# Fitting a minibinder to a beta-hydroxyacyl-ACP dehydratase

A lone tryptophan sits in a loop of our target, a beta-hydroxyacyl-ACP dehydratase from a Pseudomonadota bacterium, at a site that also takes in helix and strand. The binder is a 77-residue miniprotein. All effects on binding described here, like the structures behind them, are computed predictions rather than laboratory measurements.

Target sequence: MRLIKTSELQDSLPHRAPMVWVDEVGETSELGGESFVTLKADGLYFSEAGLRPSSLIEFLAQGFGFQAAAHIMRSGLPPAAQKQKAFLVSVTQANFHEVGTEGSHAKPGDRLHIVINNVKHVGPITLFAGKVISPSGFVLCDANLKVFSE

Starting binder: DDDFYYFQLVANLGNKLYLFVSILGYYFEIIVDIKNETFTFELLDNNAKLSKKELKEVDKEADKIVKKAIKIFKKLQ

A model of the two together, with the target as the first chain:
Amino acid sequence: MRLIKTSELQDSLPHRAPMVWVDEVGETSELGGESFVTLKADGLYFSEAGLRPSSLIEFLAQGFGFQAAAHIMRSGLPPAAQKQKAFLVSVTQANFHEVGTEGSHAKPGDRLHIVINNVKHVGPITLFAGKVISPSGFVLCDANLKVFSE
Amino acid sequence: DDDFYYFQLVANLGNKLYLFVSILGYYFEIIVDIKNETFTFELLDNNAKLSKKELKEVDKEADKIVKKAIKIFKKLQ
Repeated sequence: MRLIKTSELQDSLPHRAPMVWVDEVGETSELGGESFVTLKADGLYFSEAGLRPSSLIEFLAQGFGFQAAAHIMRSGLPPAAQKQKAFLVSVTQANFHEVGTEGSHAKPGDRLHIVINNVKHVGPITLFAGKVISPSGFVLCDANLKVFSE
Repeated sequence: DDDFYYFQLVANLGNKLYLFVSILGYYFEIIVDIKNETFTFELLDNNAKLSKKELKEVDKEADKIVKKAIKIFKKLQ
């Protein structure tokens, strides 16, 4: 399946540089999909301790949003115009598997794999599960999320 | 107008909210202590520097954002 650059989806989501961190979308479906981030040395998602837990959750939120937008585009439907002032993500369960080492599993140049599944829409709320996976197959983060848009 | 606010509600991480925001064209992580209704902020770009005047303005705007975030969080309880 052809990869879609997130730059092709810019009109469908409110994210703008430098806060567009996910850069490619792979497979998509109504129940989830995959996306990717290639880490840059000057990326805003790094702290001195490595990838922030908050950055990993944001990868999941962006991965969901961009894969959903790409799915609509692939389905031949017109892109939904969305303008959001706030994007609320509630985490119901999260595990962060890297123990605060200097990015032993995630370093600049690494292409991280974001997997979204179990997508369920309940009115204005969307539920999903997600994982952020290193090139070596190490699961950096897995979480269950609720997404609300205001 | 390309400025927009993201904020995350991260209830499972020590009972704090983690927000990503843009203020004065700079990008921050704001960490909110929900119980005490206090916050700290950290500039996401390690190479950017703000003046004392800019930091005061950022703190003022962050306070408005944090109040909104706490209000939304309490509605979702």

At the outset, binder F7 and L9 form backbone hydrogen bonds with target strand residues F87 and V89. Binder F20 rests against the tryptophan, W21. Each round mutates the running best, initially this design.

## Round 1: E29K

E29K is predicted to weaken binding greatly. On the binder's third strand, E29 forms a salt bridge with target R52 and a hydrogen bond with target S54. The mutant cannot be placed reliably, plausibly because lysine brings a positive charge up to the arginine.

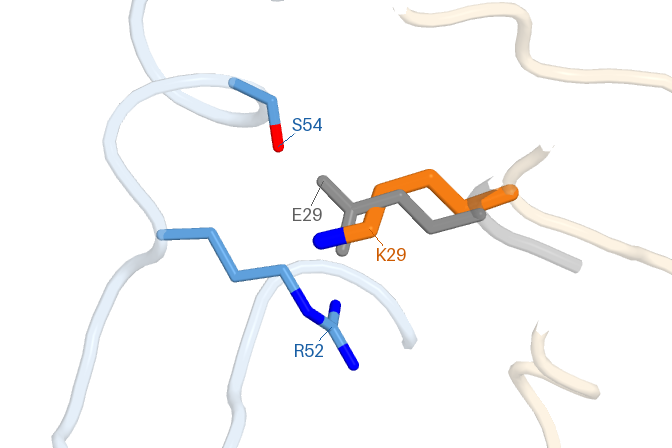
E29K near target R52 and S54, with the old side chain gray, the new one orange and target residues blue. These views use one predicted model apiece and draw its polar contacts as dashes; some don't hold up in repeat predictions, and the text doesn't count them.

## Round 2: Y5H/F20I/Y27T

Y5H/F20I/Y27T badly underperforms the starting design in silico, yielding no dependable complex. Binder Y5 only grazes target K85, but F20 covers target M19, W21, S54, S55 and E58, and Y27 covers target P18 and M19. Shrinking both sheet aromatics probably leaves this patch poorly filled, though no mutation is isolated.

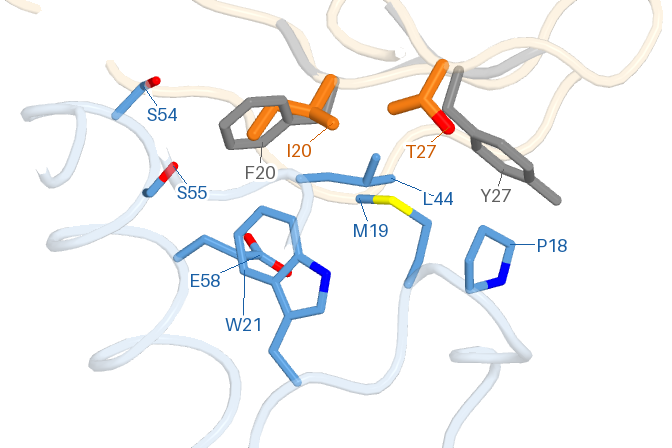
F20I and Y27T with target P18, M19, W21, S54 and E58.

## Round 3: Q8P/L9F/A11I

With Q8P/L9F/A11I, predicted affinity is much higher. Binder position 8 trades a hydrogen bond to target E58 for contact with P14 and F87. Position 9, formerly against target L88, now meets H15, A61 and V89. Position 11 goes from brushing target V91 to leaning on helix residues I57 and E58.

The binder shifts, and its V10 gains a backbone hydrogen bond with target F87, while its N12 pairs with target V89 and V91. Larger hydrophobic side chains may settle the strand into a better register. All three mutations carry forward.

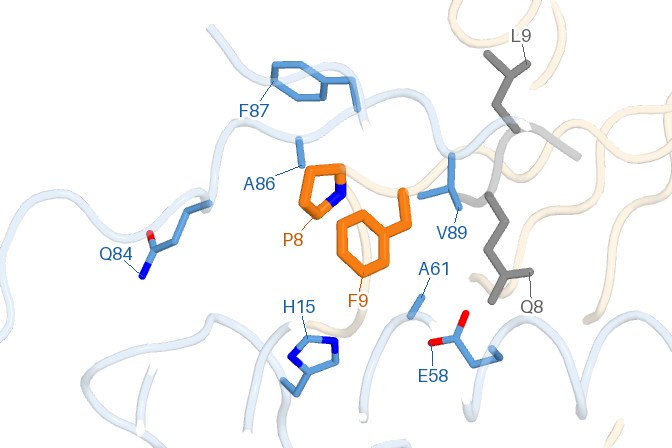
L9F and Q8P near target H15, E58, A61, F87 and V89, with the old binder laid onto the new pose.

## Round 4: P8V/I11M/F20W

Predicted affinity is far lower for P8V/I11M/F20W, which has no trustworthy bound arrangement. In the running best, binder P8 touches target P14 and F87, while binder I11 and F20 both meet target E58. A flexible methionine and a bulkier tryptophan may fit poorly around that helix.

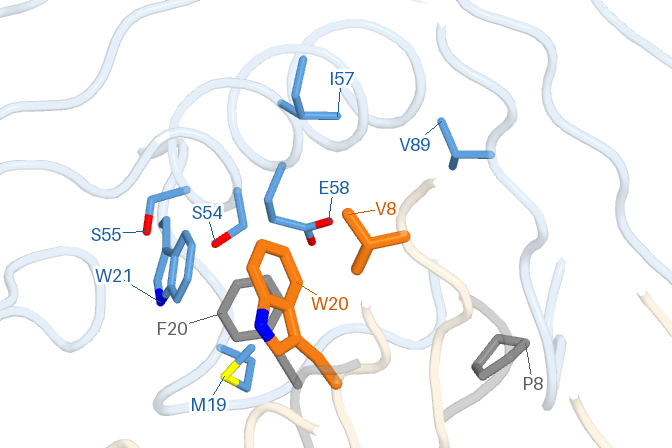
F20W and P8V with target M19, W21, S54, E58 and V89.

## Round 5: L76F

L76F underperforms by a wide margin in silico. Near the end of the binder's second helix, leucine touches target L88 and F148, whereas phenylalanine keeps only F148. Binder E29 also loses its salt bridge to target R52, suggesting that the ring disturbs the wider fit.

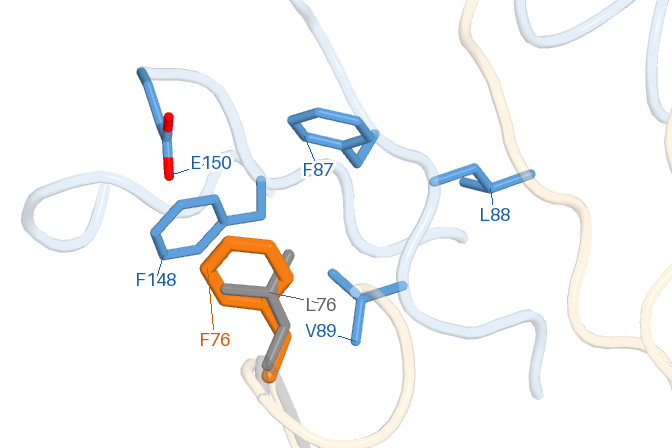
L76F beside target L88 and F148.

## Round 6: I11V/Y18F/E42A

I11V/Y18F/E42A is predicted to weaken binding sharply. Binder position 18 still meets target S54, and position 42 gives up only a faint contact with target R52. The shorter V11, however, leaves target I57 and E58, and binder V10 unpairs from target F87 as the pose moves. Lost reach at position 11 is a plausible cause.

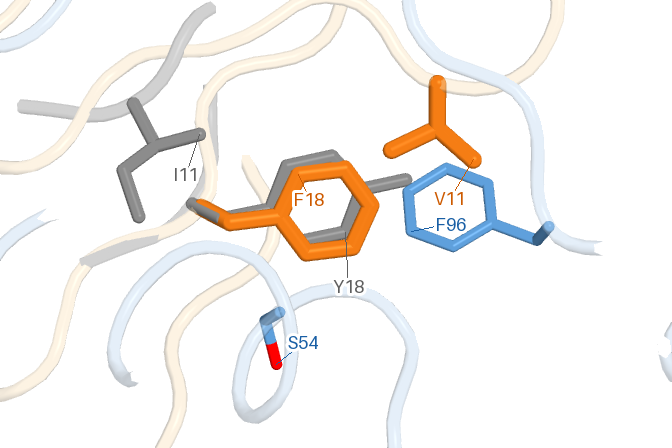
I11V and Y18F near target S54 and F96, with the old binder overlaid on the new pose.

## Round 7: V10I

V10I outperforms the running best in silico and is kept. Either residue pairs with the backbone of target F87 and V89 and lies against L88, so the contacts do not explain the gain. Isoleucine may cover that leucine more fully while keeping the branched shape that suits strands.

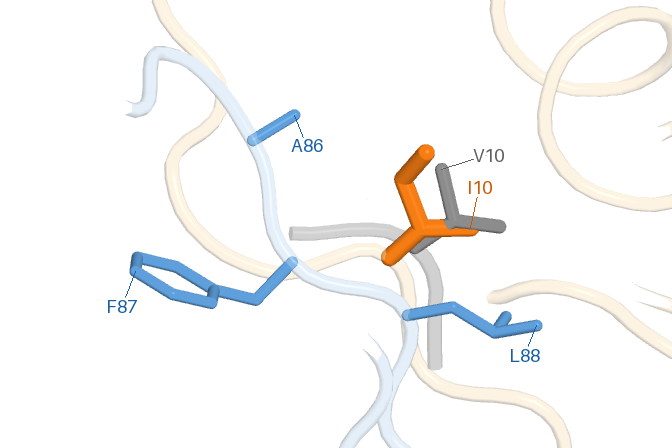
V10I beside target A86, F87 and L88.

## Round 8: I70L

I70L leaves predicted affinity essentially unchanged. Neither side chain at this position in the binder's second helix makes lasting contact with the target, and I70 stays.

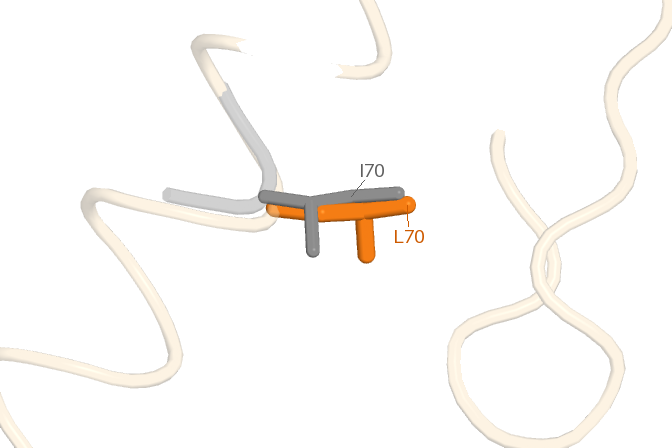
I70L, with no target residue close enough to draw.

## Round 9: I10N/F20Q/L44M

For I10N/F20Q/L44M, predicted affinity is much lower. Binder N10 loses the strand pairing and target L88 as the pose shifts. Binder Q20 keeps target W21 and hydrogen-bonds to S54, but abandons M19 and E58. Binder M44 adds contact with target R52. Polar amides seem poor substitutes for the hydrophobic side chains at 10 and 20.

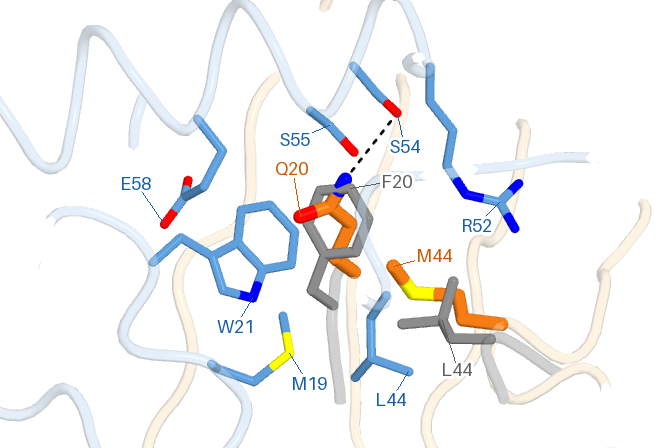
F20Q and L44M with target M19, W21, L44, R52 and S54.

## Round 10: I11T/N12D/K75H

In silico, I11T/N12D/K75H underperforms heavily. Binder T11 leaves the target helix, and D12 exchanges pairing with target V89 and V91 for contacts with Q93 and A94. Binder H75 lacks the lysine's salt bridge to target E150. The strand appears to slip, perhaps partly because threonine is a smaller, more polar anchor.

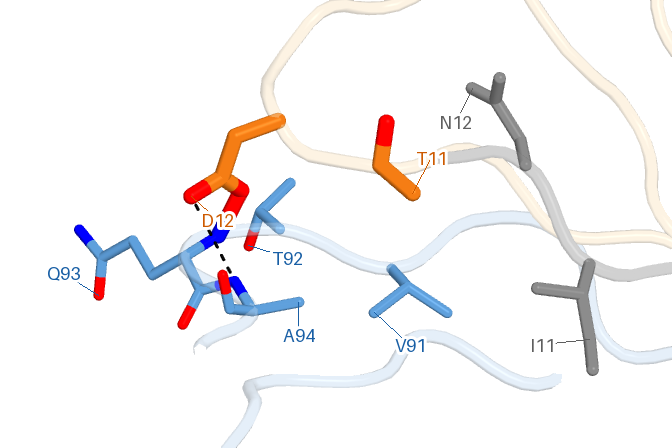
N12D and I11T near target V91, Q93 and A94, with the old binder laid onto the new pose.

## Round 11: I10L/E42N/L76F

I10L/E42N/L76F is predicted to weaken binding substantially. Binder F76 reaches target V89, I125 and F148 but leaves L88, and binder N42 has no stable partner. In the shifted pose, binder P8 and L10 lose their backbone pairing. Since L76F already fares poorly alone, leucine's share of the loss at position 10 is uncertain.

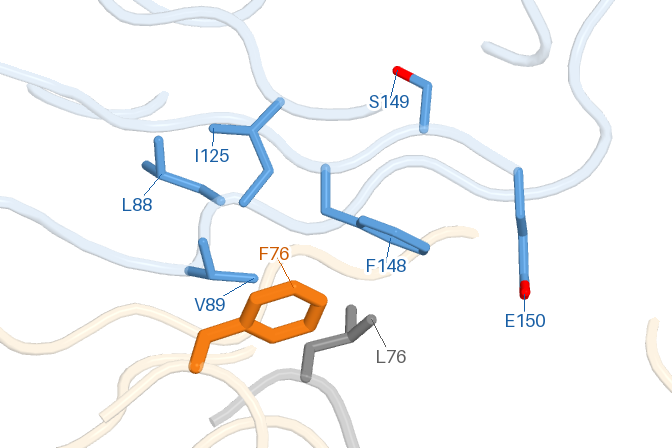
L76F among target L88, V89, I125 and F148.

## Round 12: L44E

Predicted affinity falls steeply with L44E. This binder loop residue keeps touching the target's own L44 and adds a salt bridge to target R52, so the contacts do not account for the drop. One possibility is that stripping water from the carboxylate costs more than the bridge returns.

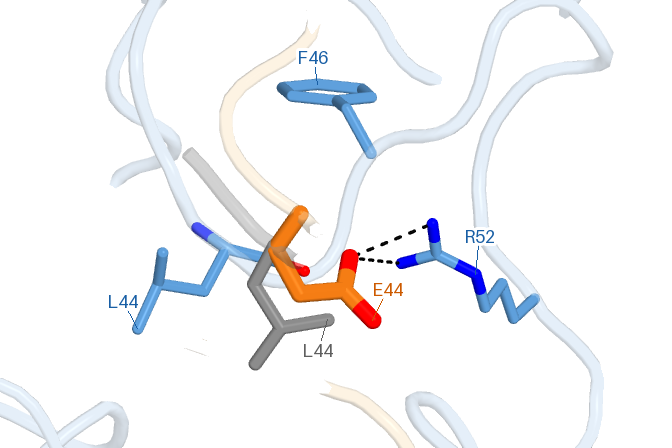
Binder L44E with target L44, F46 and R52.

## Round 13: P8V/T40E/N47D

P8V/T40E/N47D roughly matches the running best in silico and is not adopted. Binder V8 loses target P14 but retains H15 and the backbone bond to F87, while binder positions 40 and 47 stay off the interface. This hints that I11M or F20W matters more than P8V in round 4.

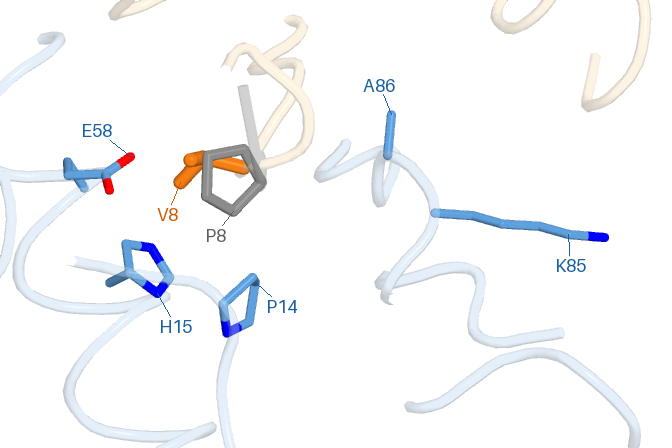
P8V near target P14 and H15.

## Round 14: F9L/I10Q/F73W

F9L/I10Q/F73W has far lower predicted affinity. Binder L9 touches target I57 and V89, giving up the ring's contacts with H15, A61, Q62 and F87. Binder Q10 and W73 both lose target L88, and Q10 also loses its backbone pairing. Any of these losses could contribute.

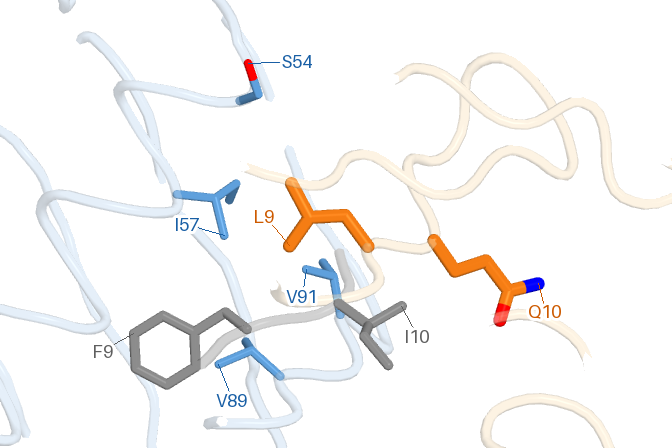
F9L and I10Q near target I57, V89 and V91, with the old binder overlaid on the new pose.

## Round 15: P8Q/I11V/L43I

P8Q/I11V/L43I greatly underperforms in silico. Binder Q8 pairs with target V89 instead of F87, suggesting a slipped register. Binder V11 leaves the target helix, F9 loses target H15, A61 and Q62, and I43 merely skims target R52. As in round 6, valine may be too short at position 11.

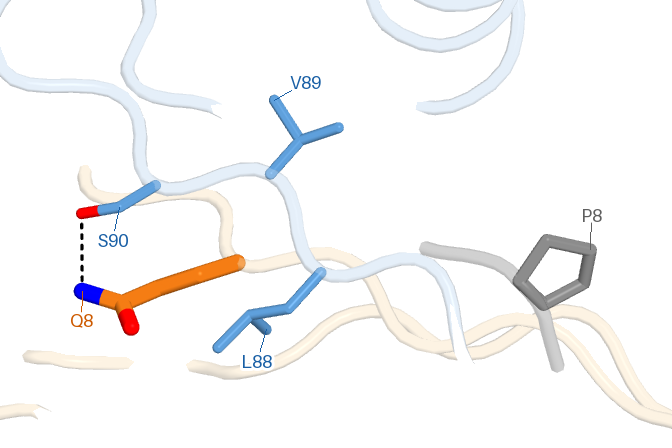
P8Q beside target L88, V89 and S90, with the old binder laid onto the new pose.

## Round 16: P8Y/F20Y/F73V

Together, P8Y/F20Y/F73V are predicted to weaken binding markedly. Binder Y20 adds hydrogen bonds to target S54 and S55, but Y8 loses the backbone bond to target F87, and V73 scarcely reaches target L88. The pose shifts, drawing binder F9 away from target H15, A61 and Q62. The new polar contacts apparently cannot offset the lost fit.

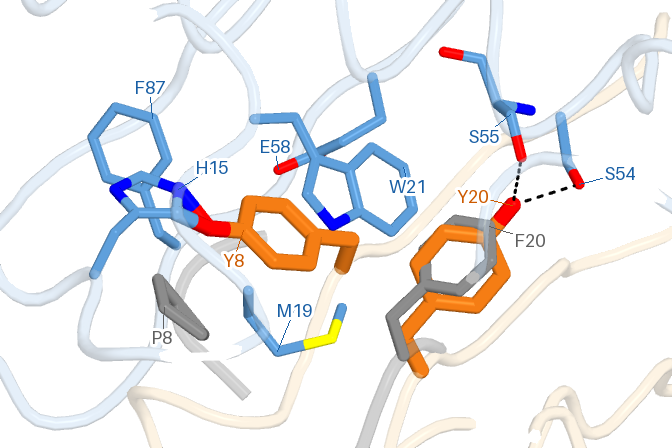
F20Y and P8Y with target H15, W21, S54, S55 and F87.

## Round 17: F7N/N12E/D45Q

F7N/N12E/D45Q is predicted to strengthen binding, and all three mutations are kept. Binder position 7 moves from target A86 to M19, while binder F4 takes over at A86. Binder E12 preserves the pairing with target V89 and V91 and adds a hydrogen bond to S90. Position 45 still only brushes target L44. Glutamate's longer reach may help, but the credit cannot be divided.

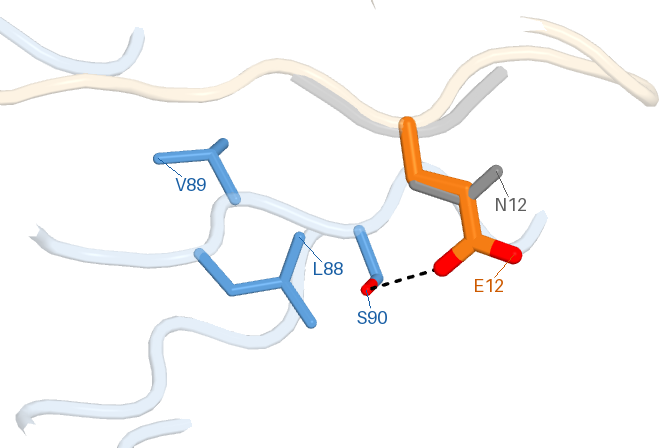
N12E beside target L88, V89 and S90.

## What this target wants

The best design overall carries F7N/Q8P/L9F/V10I/A11I/N12E/D45Q. Its interface is confidently modelled, and its predicted affinity is far higher than the starting binder's.

Final binder: DDDFYYNPFIIELGNKLYLFVSILGYYFEIIVDIKNETFTFELLQNNAKLSKKELKEVDKEADKIVKKAIKIFKKLQ

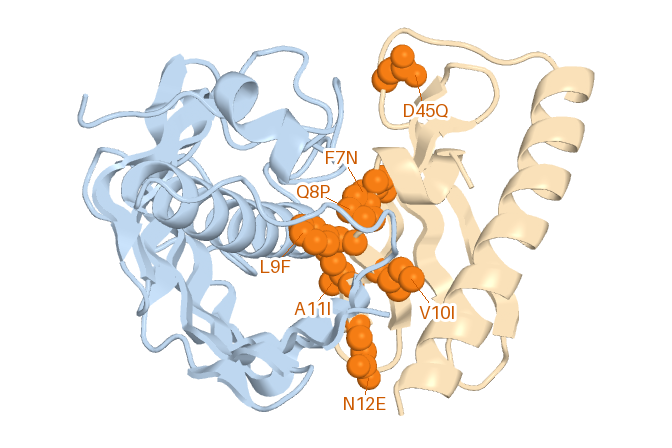
The final complex, with the target pale blue, the binder pale orange and side chains that differ from the start as orange spheres.

The predictions favor a binder strand held in register, with positions 8, 10 and 12 pairing along target F87, V89 and V91. Binder position 8 accepts proline or valine. The preferred side chains beyond it are phenylalanine at 9 for target H15, A61 and Q62, isoleucine at 10 for target L88, isoleucine at 11 for target I57 and E58, and possibly glutamate at 12 for target S90.

Around that strand, the favored designs keep binder F20 and Y27 over the target's P18–W21 loop, binder F73 and L76 against target L88, and an acidic binder E29 opposite target R52.

The single mutations to avoid are E29K, L44E and L76F. Smaller or more polar residues at binder positions 9 to 11 and 20 also look unfavorable, though they are tested only in combinations. In these models, an added hydrogen bond or salt bridge is no guarantee of a gain, and keeping the strand paired and its hydrophobic side chains seated appears to matter more.